Nanobody substitutions against a Sinorhizobium transcriptional regulator

The surface this nanobody covers is a helix and the loops around it, with hydrophobic patches, exposed backbone and a few charged side chains. It belongs to our target, a putative transcriptional regulator of the myo-inositol catabolic operon from Sinorhizobium.

Target sequence: MKTSEVTKPPTDVMELKGMFASRSLRLPKQLEQVARLALARPDVIAFGSARSIAAVCSVSPTSVTRLATALGFDSFQDFKLFFQQHLRRTANSETGGCF

Starting nanobody: EVQLVESGGGVVQPGGSLRLSCAASGFTSYVLAMYWYRQAAGIERELIASIFLAGVWKYVDSVKGRFTISRDNSENTMYLQMNSLRAEDTGLYYCARQEFDDDDDDDDYDAEPKYWGQGTLVTVSS

Predicted starting complex, target first:
């Protein structure tokens, strides 16, 4: 916790974006491709499978699940749930013209 | 070849402190995560602290607030600062490391980390 450059687990997509933008985080190329997709299309992560997401990114299904590991999620399902919750919050906040 | 070597264990009184080190060598791929596990007599090995590529950390509830995981900038050495030690912290402490390998689809997604050290013994006794 007090170690510099070490952050808490992400609680929302804004924190996740910050983690990817950090100079100290260098993802392997295949993981970076999945990360870019996750930020651009959270719905694809939220409702996809490791295989379907991998096909979109032209990476291995292992790369999809390993990104979840690298970010500190307990499982690929928890990674998907994170994006599902984000979409639900965004739909509640923005869809009614509140934004 | 890859090696993980733990050090820093010893005998300490309850309430005392120890700092464990895990030196890694021979690794050429990306590290996804580094871990500390402990194993007390008669109990299965327990994950107690994790630090991940993205700089996220996690602790099991029994060590939160007492143990701190950290790493150097090169990620070649990981540390576990253990404070306020209790008798139940006695055990063999292992470091472990998960690497990224992009070639195989494997069916052991839930498998334990691929690389392990030999362990360092911590004894907390009055």
């Amino acid at each position: 916790m007090k170690t510099s450059e070490v952050t808490k687990p992400p609680t929302d997509v804004m924190e996740l974006k910050g983690m990817f933008a950090s100079r100290s985080l260098r993802l392997p190329k295949q993981l970076e491709q999945v990360a870019r997709l996750a930020l651009a299309r959270p719905d694809v992560i939220a409702f996809g499978s490791a295989r379907s997401i991998a096909a979109v990114c032209s990476v291995s299904p292992t790369s999809v699940t390993r990104l979840a590991t690298a970010l500190g999620f307990d499982s690929f399902q928890d990674f998907k749930l994170f994006f599902q919750q984000h979409l639900r919050r965004t739909a509640n906040s923005e869809t009614g013209g509140c934004f | 070849e890859v090696q993980l070597v733990e050090s820093g264990g010893g005998v300490v009184q309850p309430g005392g402190s120890l700092r464990l080190s895990c030196a890694a060598s021979g690794f050429t791929s990306y590290v996804l995560a580094m871990y500390w596990y402990r194993q007390a007599a008669g109990i299965e090995r327990e994950l107690i602290a994790s630090i991940f590529l993205a700089g996220v950390w996690k602790y099991v509830d029994s060590v939160k607030g007492r143990f701190t995981i950290s790493r150097d900038n090169s990620e070649n050495t990981m540390y576990l600062q253990m404070n306020s030690l209790r008798a139940e912290d006695t055990g063999l402490y292992y470091c472990a490391r998960q690497e990224f390998d992009d070639d195989d689809d494997d069916d052991d997604y839930d498998a334990e980390p691929k690389y392990w050290g030999q362990g360092t013994l911590v004894t907390v006794s009055s």

Every structure and outcome here comes from computation, and none is measured. Numbering runs sequentially along each chain, without an antibody scheme. Residues belong to the binder unless marked as the target's. Each trial alters the parent sequence, the best design so far, and is compared with it.

Q: Trp57 in CDR2 rests against target Thr7. Is the binder predicted to bind better with leucine in place of Trp57?

A: Yes, better, and leucine joins the parent sequence. It only grazes target Glu5, Val6 and Thr7, but Tyr109 gains contacts with target Ala68 and Thr69 and a hydrogen bond to the backbone of target Phe73. Shedding the bulky ring may let the binder settle more closely elsewhere.

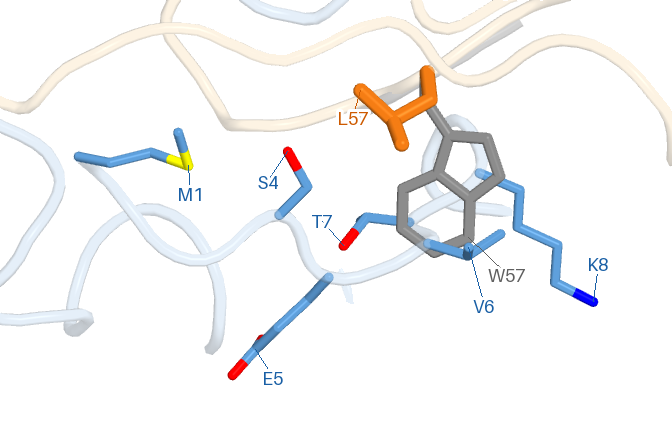
Leucine (orange) in place of Trp57 (gray), with target residues including Glu5, Val6 and Thr7 in blue. In every panel, a dashed line is a polar contact in that particular model; the discussion ignores those that don't recur across predictions.

Q: Leu32 in CDR1 touches target Arg66, and Phe52 in CDR2 touches target Gly72. Would you expect isoleucine in place of Leu32 and tyrosine in place of Phe52 to loosen the binder's hold?

A: No, the predicted hold tightens, and both are kept. Ile32 meets target Thr69 and Ala70, Tyr52 adds target Thr69, and Gln98 picks up target Arg66. The pair probably fits the helix better, though neither can be credited alone.

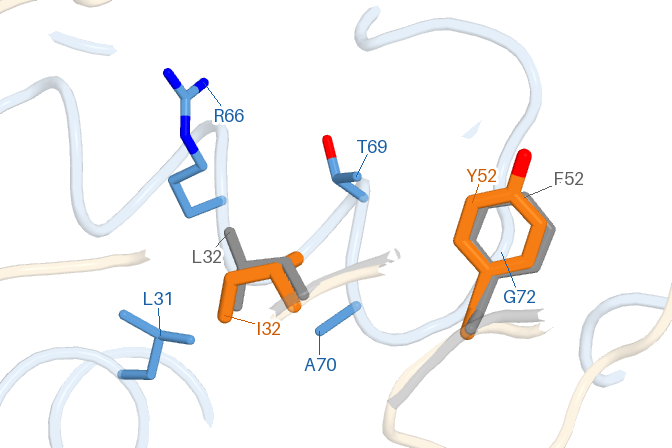
Isoleucine in place of Leu32 and tyrosine in place of Phe52, with target Arg66, Thr69, Ala70 and Gly72.

Q: Leu53 in CDR2 lies against target Leu25 and Ala70, sharing a backbone hydrogen bond with the latter. Evaluate histidine in place of Leu53: better binder, worse binder, or equivalent?

A: A far worse binder, by prediction. Histidine keeps both neighbours but trades that bond for one to the backbone of target Arg26. A polar ring seems ill suited to this hydrophobic spot.

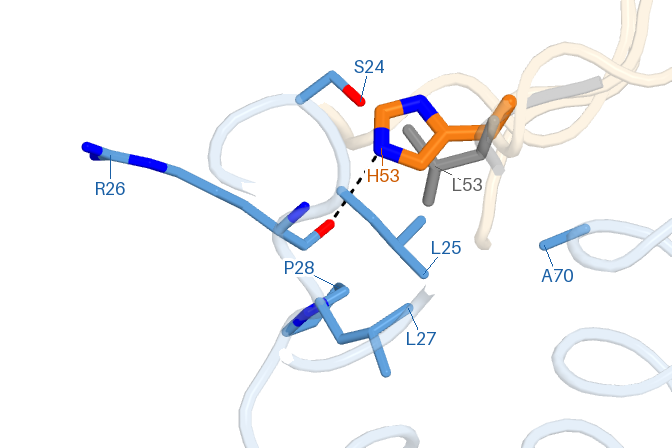
Histidine in place of Leu53, with target Leu25, Arg26 and Ala70.

Q: Leu57 now touches target Glu5 and Thr7 and bonds backbone to backbone with target Val6. I need a binder at least as good as the parent sequence. Does valine in place of Leu57 clear that bar?

A: Yes, it is predicted to match it, though leucine stays. Valine retains only the contact with target Thr7, suggesting that the others add little.

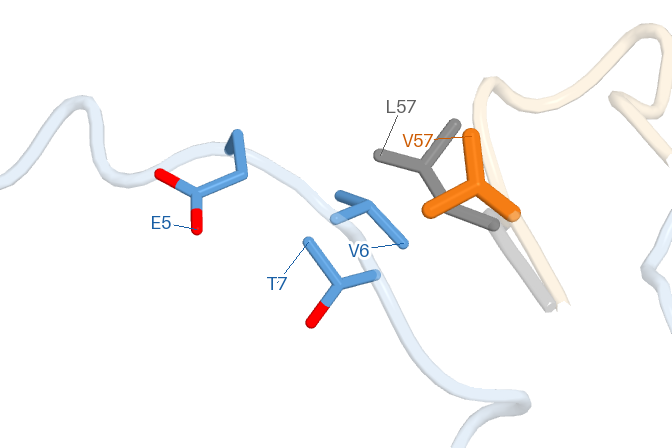
Valine in place of Leu57, with target Glu5, Val6 and Thr7.

Q: Ala111 in CDR3 makes no lasting target contact. Does predicted binding improve with proline in place of Ala111?

A: No, it is about the same, and alanine stays. Proline also sits clear of the target, while Glu99 gains a backbone hydrogen bond to target Arg66. The loop apparently tolerates a stiffer residue here.

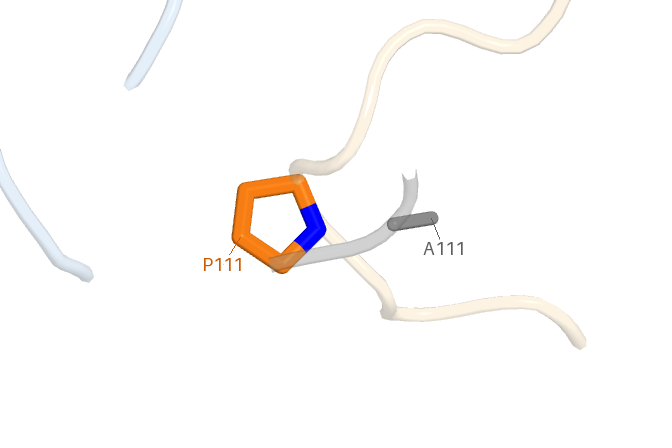
Proline in place of Ala111, with no target residue near enough to draw.

Q: Asp105 in CDR3 brushes target Thr62. Would you expect serine in place of Asp105 to loosen the hold?

A: No, the modelled hold is essentially unchanged, and the parent sequence stands. Serine has no regular partner, while Asp102 reaches target Pro28 and Lys29. The charge at position 105 looks dispensable.

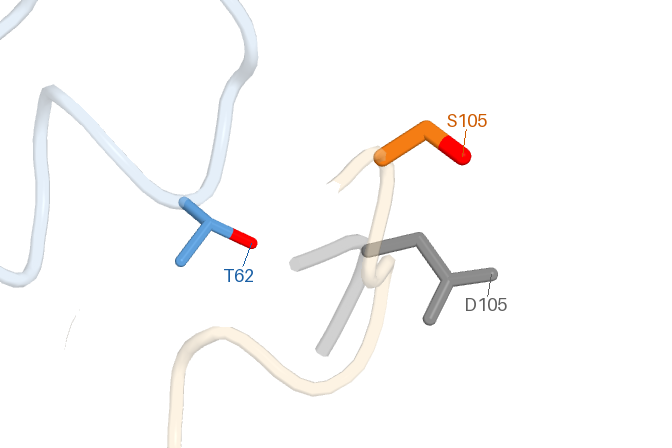
Serine in place of Asp105, with target Thr62.

Q: Leu53 sits against target Leu25 and Ala70. Tyr109 in CDR3 covers target Thr65, Ala68, Thr69 and Asp74 through Phe76, hydrogen bonding to the target backbone at Thr69 and Phe73. Evaluate aspartate in place of Leu53 with proline in place of Tyr109: better, worse, or equivalent?

A: Far worse in predicted binding. Both new residues merely skim the target and lose their hydrogen bonds, while Gln98 leaves target Arg66. A charge on the hydrophobic patch is a plausible cause, but proline may also distort CDR3.

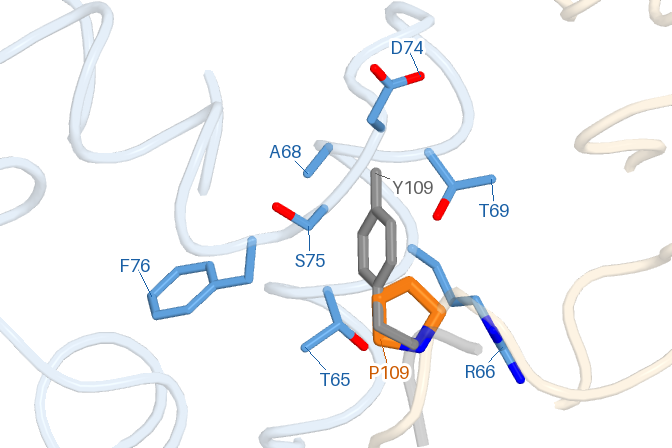
Proline in place of Tyr109, with target Thr65, Arg66, Thr69 and Phe76.

Q: In CDR3, Glu99 grazes target Arg66 and Asp105 grazes target Thr62. I need to at least match the parent sequence. Does arginine in place of Glu99 with threonine in place of Asp105 manage that?

A: No, it is predicted to fall far short. Both light contacts persist, and Phe100 loses target Thr62. Since serine is tolerated at 105, repulsion between Arg99 and target Arg66 is the likelier explanation, though it is not isolated.

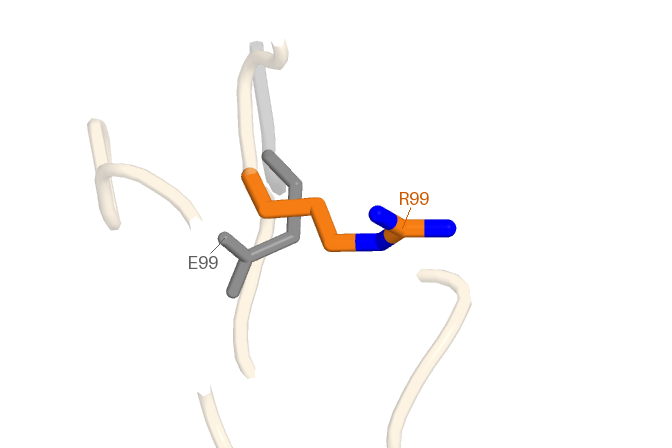
Arginine in place of Glu99, with no target residue close enough to show.

Q: Val56 in CDR2 nestles against target Lys8, Pro9 and Gly72, and Tyr109 spans the target's helix and following loop. Is predicted binding better with threonine in place of Val56 and aspartate in place of Tyr109?

A: No, worse. Thr56 keeps valine's neighbours and adds a hydrogen bond to the backbone of target Leu71, while Asp109 disengages. Either added polarity at 56 or the lost ring could be responsible.

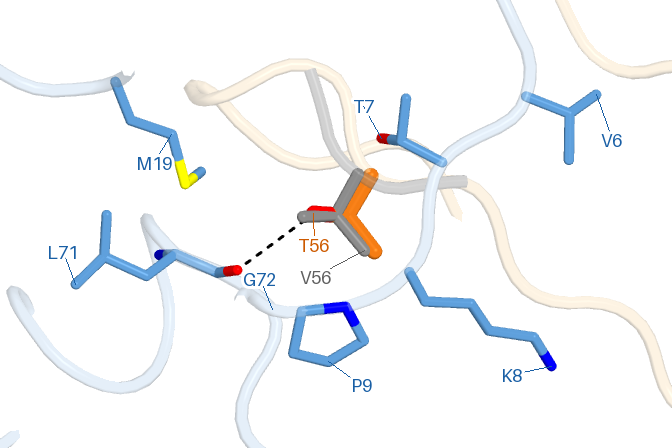
Threonine in place of Val56, with target Lys8, Pro9, Leu71 and Gly72.

Q: Gly55 in CDR2 lightly touches target Glu5 and Val6. Would you expect glutamate in place of Gly55 to loosen the hold?

A: Yes, the predicted hold loosens greatly. The variant cannot be placed reliably on the target, so its contacts are unknown. Glycine may permit a turn or a close approach that a side chain prevents.

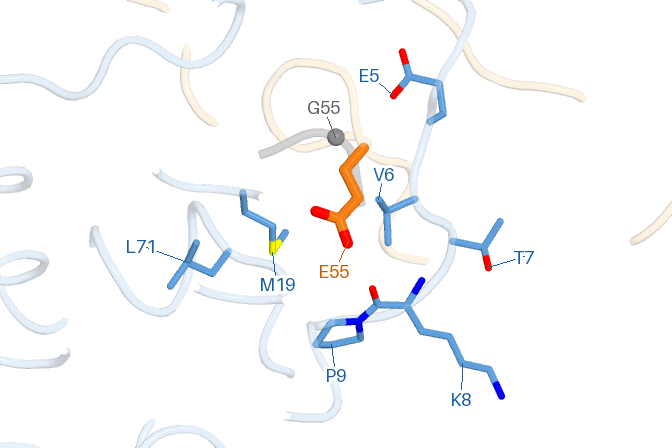
Glutamate in place of Gly55, laid onto the parent sequence's pose, with target Glu5 through Pro9, Met19 and Leu71.

Q: Ala54 in CDR2 touches target Leu25 and Leu71 and bonds to the backbone of target Ala70, while Leu57 lies along target Glu5 to Thr7. Evaluate valine in place of Ala54 with isoleucine in place of Leu57: better, worse, or equivalent?

A: A worse binder, as computed. Val54 adds packing against target Met19 and Ala70, and Ile57 loses the backbone bond to target Val6. Valine at 57 loses that bond harmlessly, so crowding at 54 is the stronger suspect.

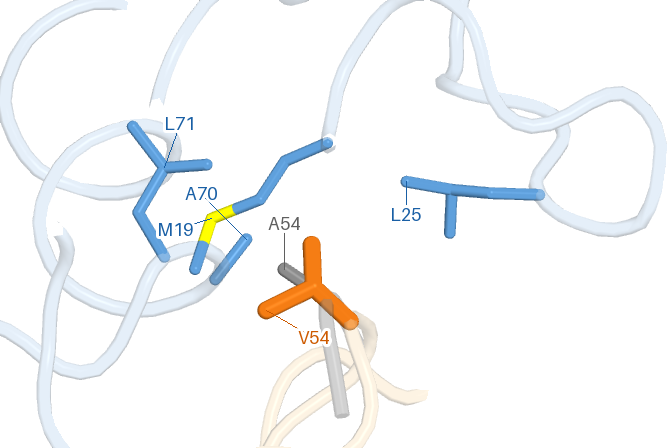
Valine in place of Ala54, with target Met19, Leu25, Ala70 and Leu71.

Q: Tyr35 in CDR1 just reaches target Thr69, and Ile51 in CDR2 has no consistent target partner. With the parent sequence as the bar, does threonine in place of Tyr35 with lysine in place of Ile51 clear it?

A: No, predicted binding falls far short. Thr35 loses touch, although Lys51 forms a salt bridge with target Glu5 and CDR3 gains contacts. The contacts do not explain the loss; perhaps the binder's loops lose internal support.

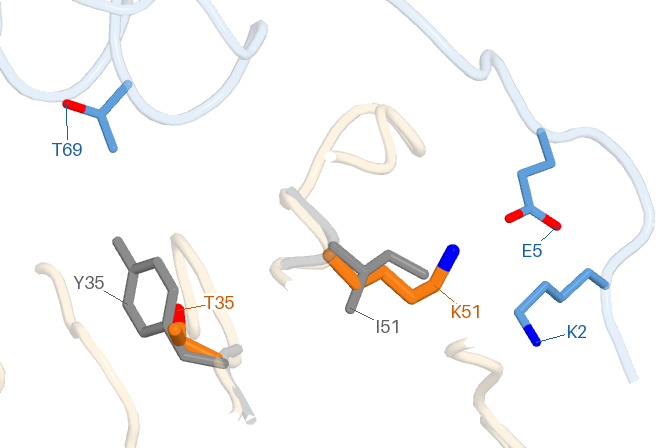
Threonine in place of Tyr35 and lysine in place of Ile51, with target Lys2, Glu5 and Thr69.

Q: Ile51 stays off the target, while Tyr109 packs broadly and bonds to the target backbone at Thr69 and Phe73. Does the binder bind better with arginine in place of Ile51 and phenylalanine in place of Tyr109?

A: No, it is predicted to bind about the same, and neither is kept. Arg51 finds no stable partner, and Phe109 retains most of the packing without the hydrogen bonds. Tolerance of a positive charge at 51 hints that losing Tyr35 drives the previous result.

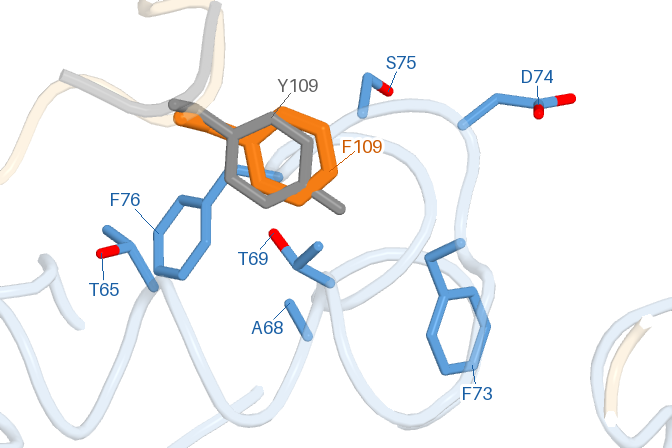
Phenylalanine in place of Tyr109, with target Ala68, Thr69 and Phe73 through Phe76.

Q: Tyr109 reaches across the target from Thr65 to Phe76. Would you expect aspartate in place of Tyr109, alone, to loosen the hold?

A: No, the computed hold is about the same, though tyrosine stays. Asp109 makes no lasting contact, and Ile32 gains target Arg66. A residue can apparently touch a lot yet contribute little. This points to Thr56 as the cost in their earlier pairing.

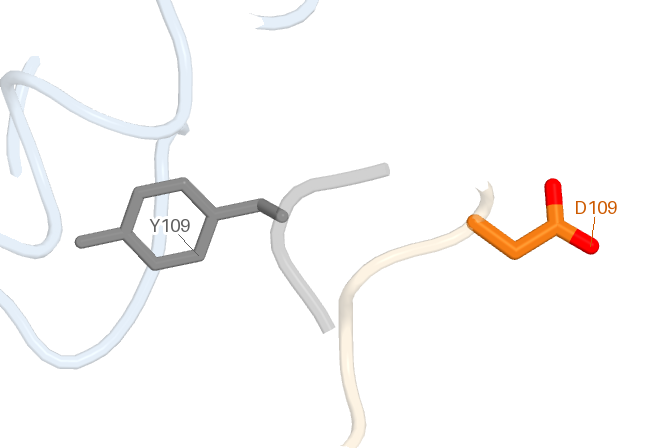
Aspartate in place of Tyr109, with the old binder laid onto the new pose and no target residue near enough to draw.

Q: Tyr30 in CDR1 leans on target Pro28, and Gly55 skims target Glu5 and Val6. Evaluate phenylalanine in place of Tyr30 with proline in place of Gly55: better, worse, or equivalent?

A: Far worse by prediction, with no trustworthy arrangement of the complex. The resemblance to glutamate at 55 suggests that losing glycine is the cause, although Phe30 is not tested alone.

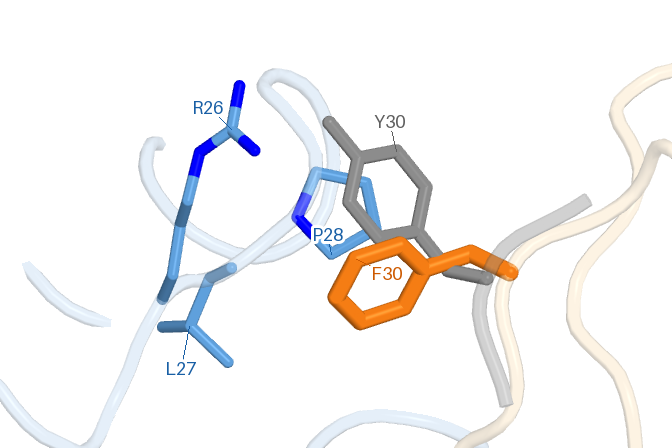
Phenylalanine in place of Tyr30, with target Arg26, Leu27 and Pro28.

Q: Leu57 runs beside target Glu5 to Thr7, and Glu99 brushes target Arg66. I need something no worse than the parent sequence. Does threonine in place of Leu57 with aspartate in place of Glu99 qualify?

A: Yes, it is predicted to surpass it, and both are carried forward. Thr57 touches the target only lightly, Asp99 makes a backbone hydrogen bond to target Arg66, and Ile32 meets that arginine too. Tyr30 bonds to the backbone of target Arg26. A closer fit around target Arg66 may explain the gain, but the credit belongs to the pair.

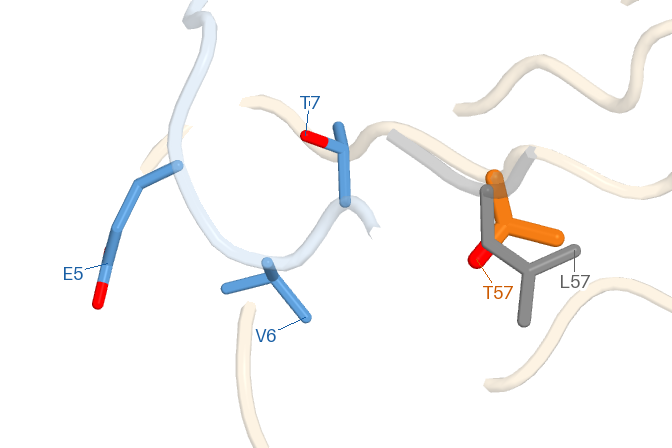
Threonine in place of Leu57, with target Glu5, Val6 and Thr7.

Q: Leu53 still contacts target Leu25 and Ala70, and Asp99 bonds to target Arg66. Is predicted binding better with histidine in place of Leu53 and asparagine in place of Asp99?

A: No, far worse. His53 keeps leucine's contacts and adds a bond to the backbone of target Ser24, but positions 30, 99 and 106 lose hydrogen bonds. Histidine again seems a poor substitute, and removing the charge near target Arg66 may add to the cost.

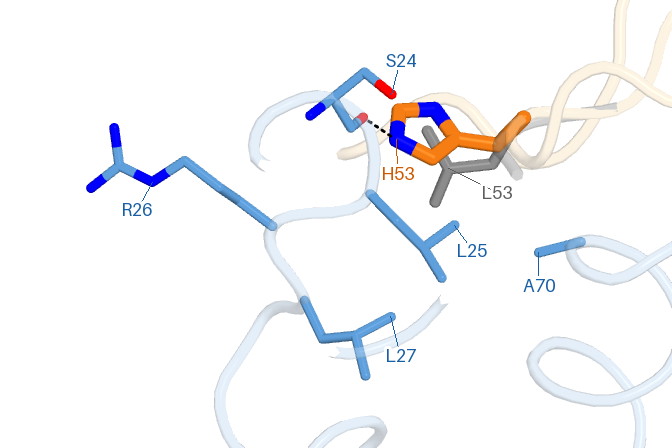
Histidine in place of Leu53, with target Ser24, Leu25 and Ala70.

Q: Asp106 in CDR3 makes a backbone hydrogen bond to target Thr62. Would you expect tyrosine in place of Asp106 to loosen the hold?

A: Yes, the modelled hold loosens. The bond survives and Asp108 gains a salt bridge with target Arg66, but Asp107 leaves target Pro61. The contacts give no clear explanation; the large ring may shift this acidic loop.

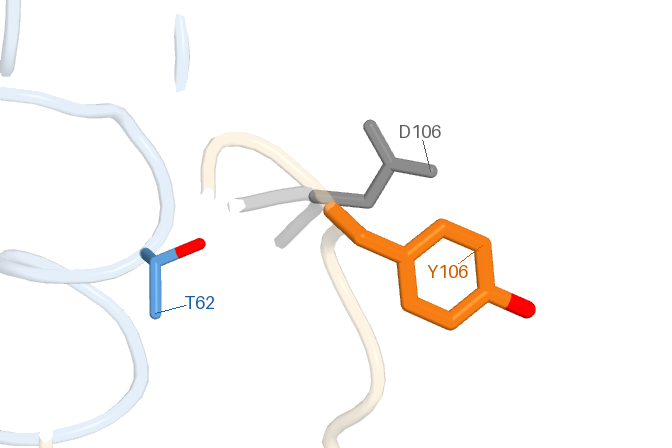
Tyrosine in place of Asp106, with target Thr62.

The best design overall carries Ile32, Tyr52, Thr57 and Asp99. It is predicted to bind far better than the start, with a confidently modelled interface.

Final nanobody: EVQLVESGGGVVQPGGSLRLSCAASGFTSYVIAMYWYRQAAGIERELIASIYLAGVTKYVDSVKGRFTISRDNSENTMYLQMNSLRAEDTGLYYCARQDFDDDDDDDDYDAEPKYWGQGTLVTVSS

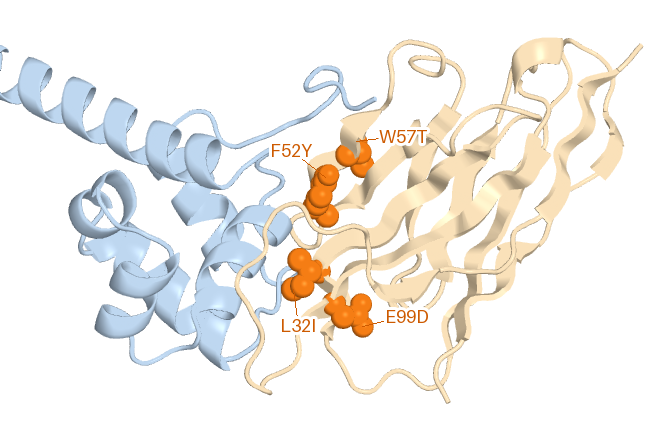
The whole final complex, with the target pale blue, the binder pale orange and side chains that differ from the start as orange spheres.

What does this target want? The predictions favor a snug CDR2, with hydrophobic Leu53 and small Ala54 against the target's Leu25, Ala70 and Leu71 patch, glycine at 55, nonpolar Val56, and something smaller than tryptophan at 57. They favor Ile32 and Tyr52 together around target Thr69, and Asp99, tested alongside Thr57, beside target Arg66. Lys58 pairs with target Asp74 and Phe100 packs against target Pro28, Leu31 and Arg66, though neither is varied.

Positions 105, 109 and 111 each tolerate some change. The predictions argue against polar or charged residues at 53 and against replacing Gly55. Less certainly, they disfavor bulk at 54 or 106, polarity at 56, a positive charge at 99 and the loss of Tyr35.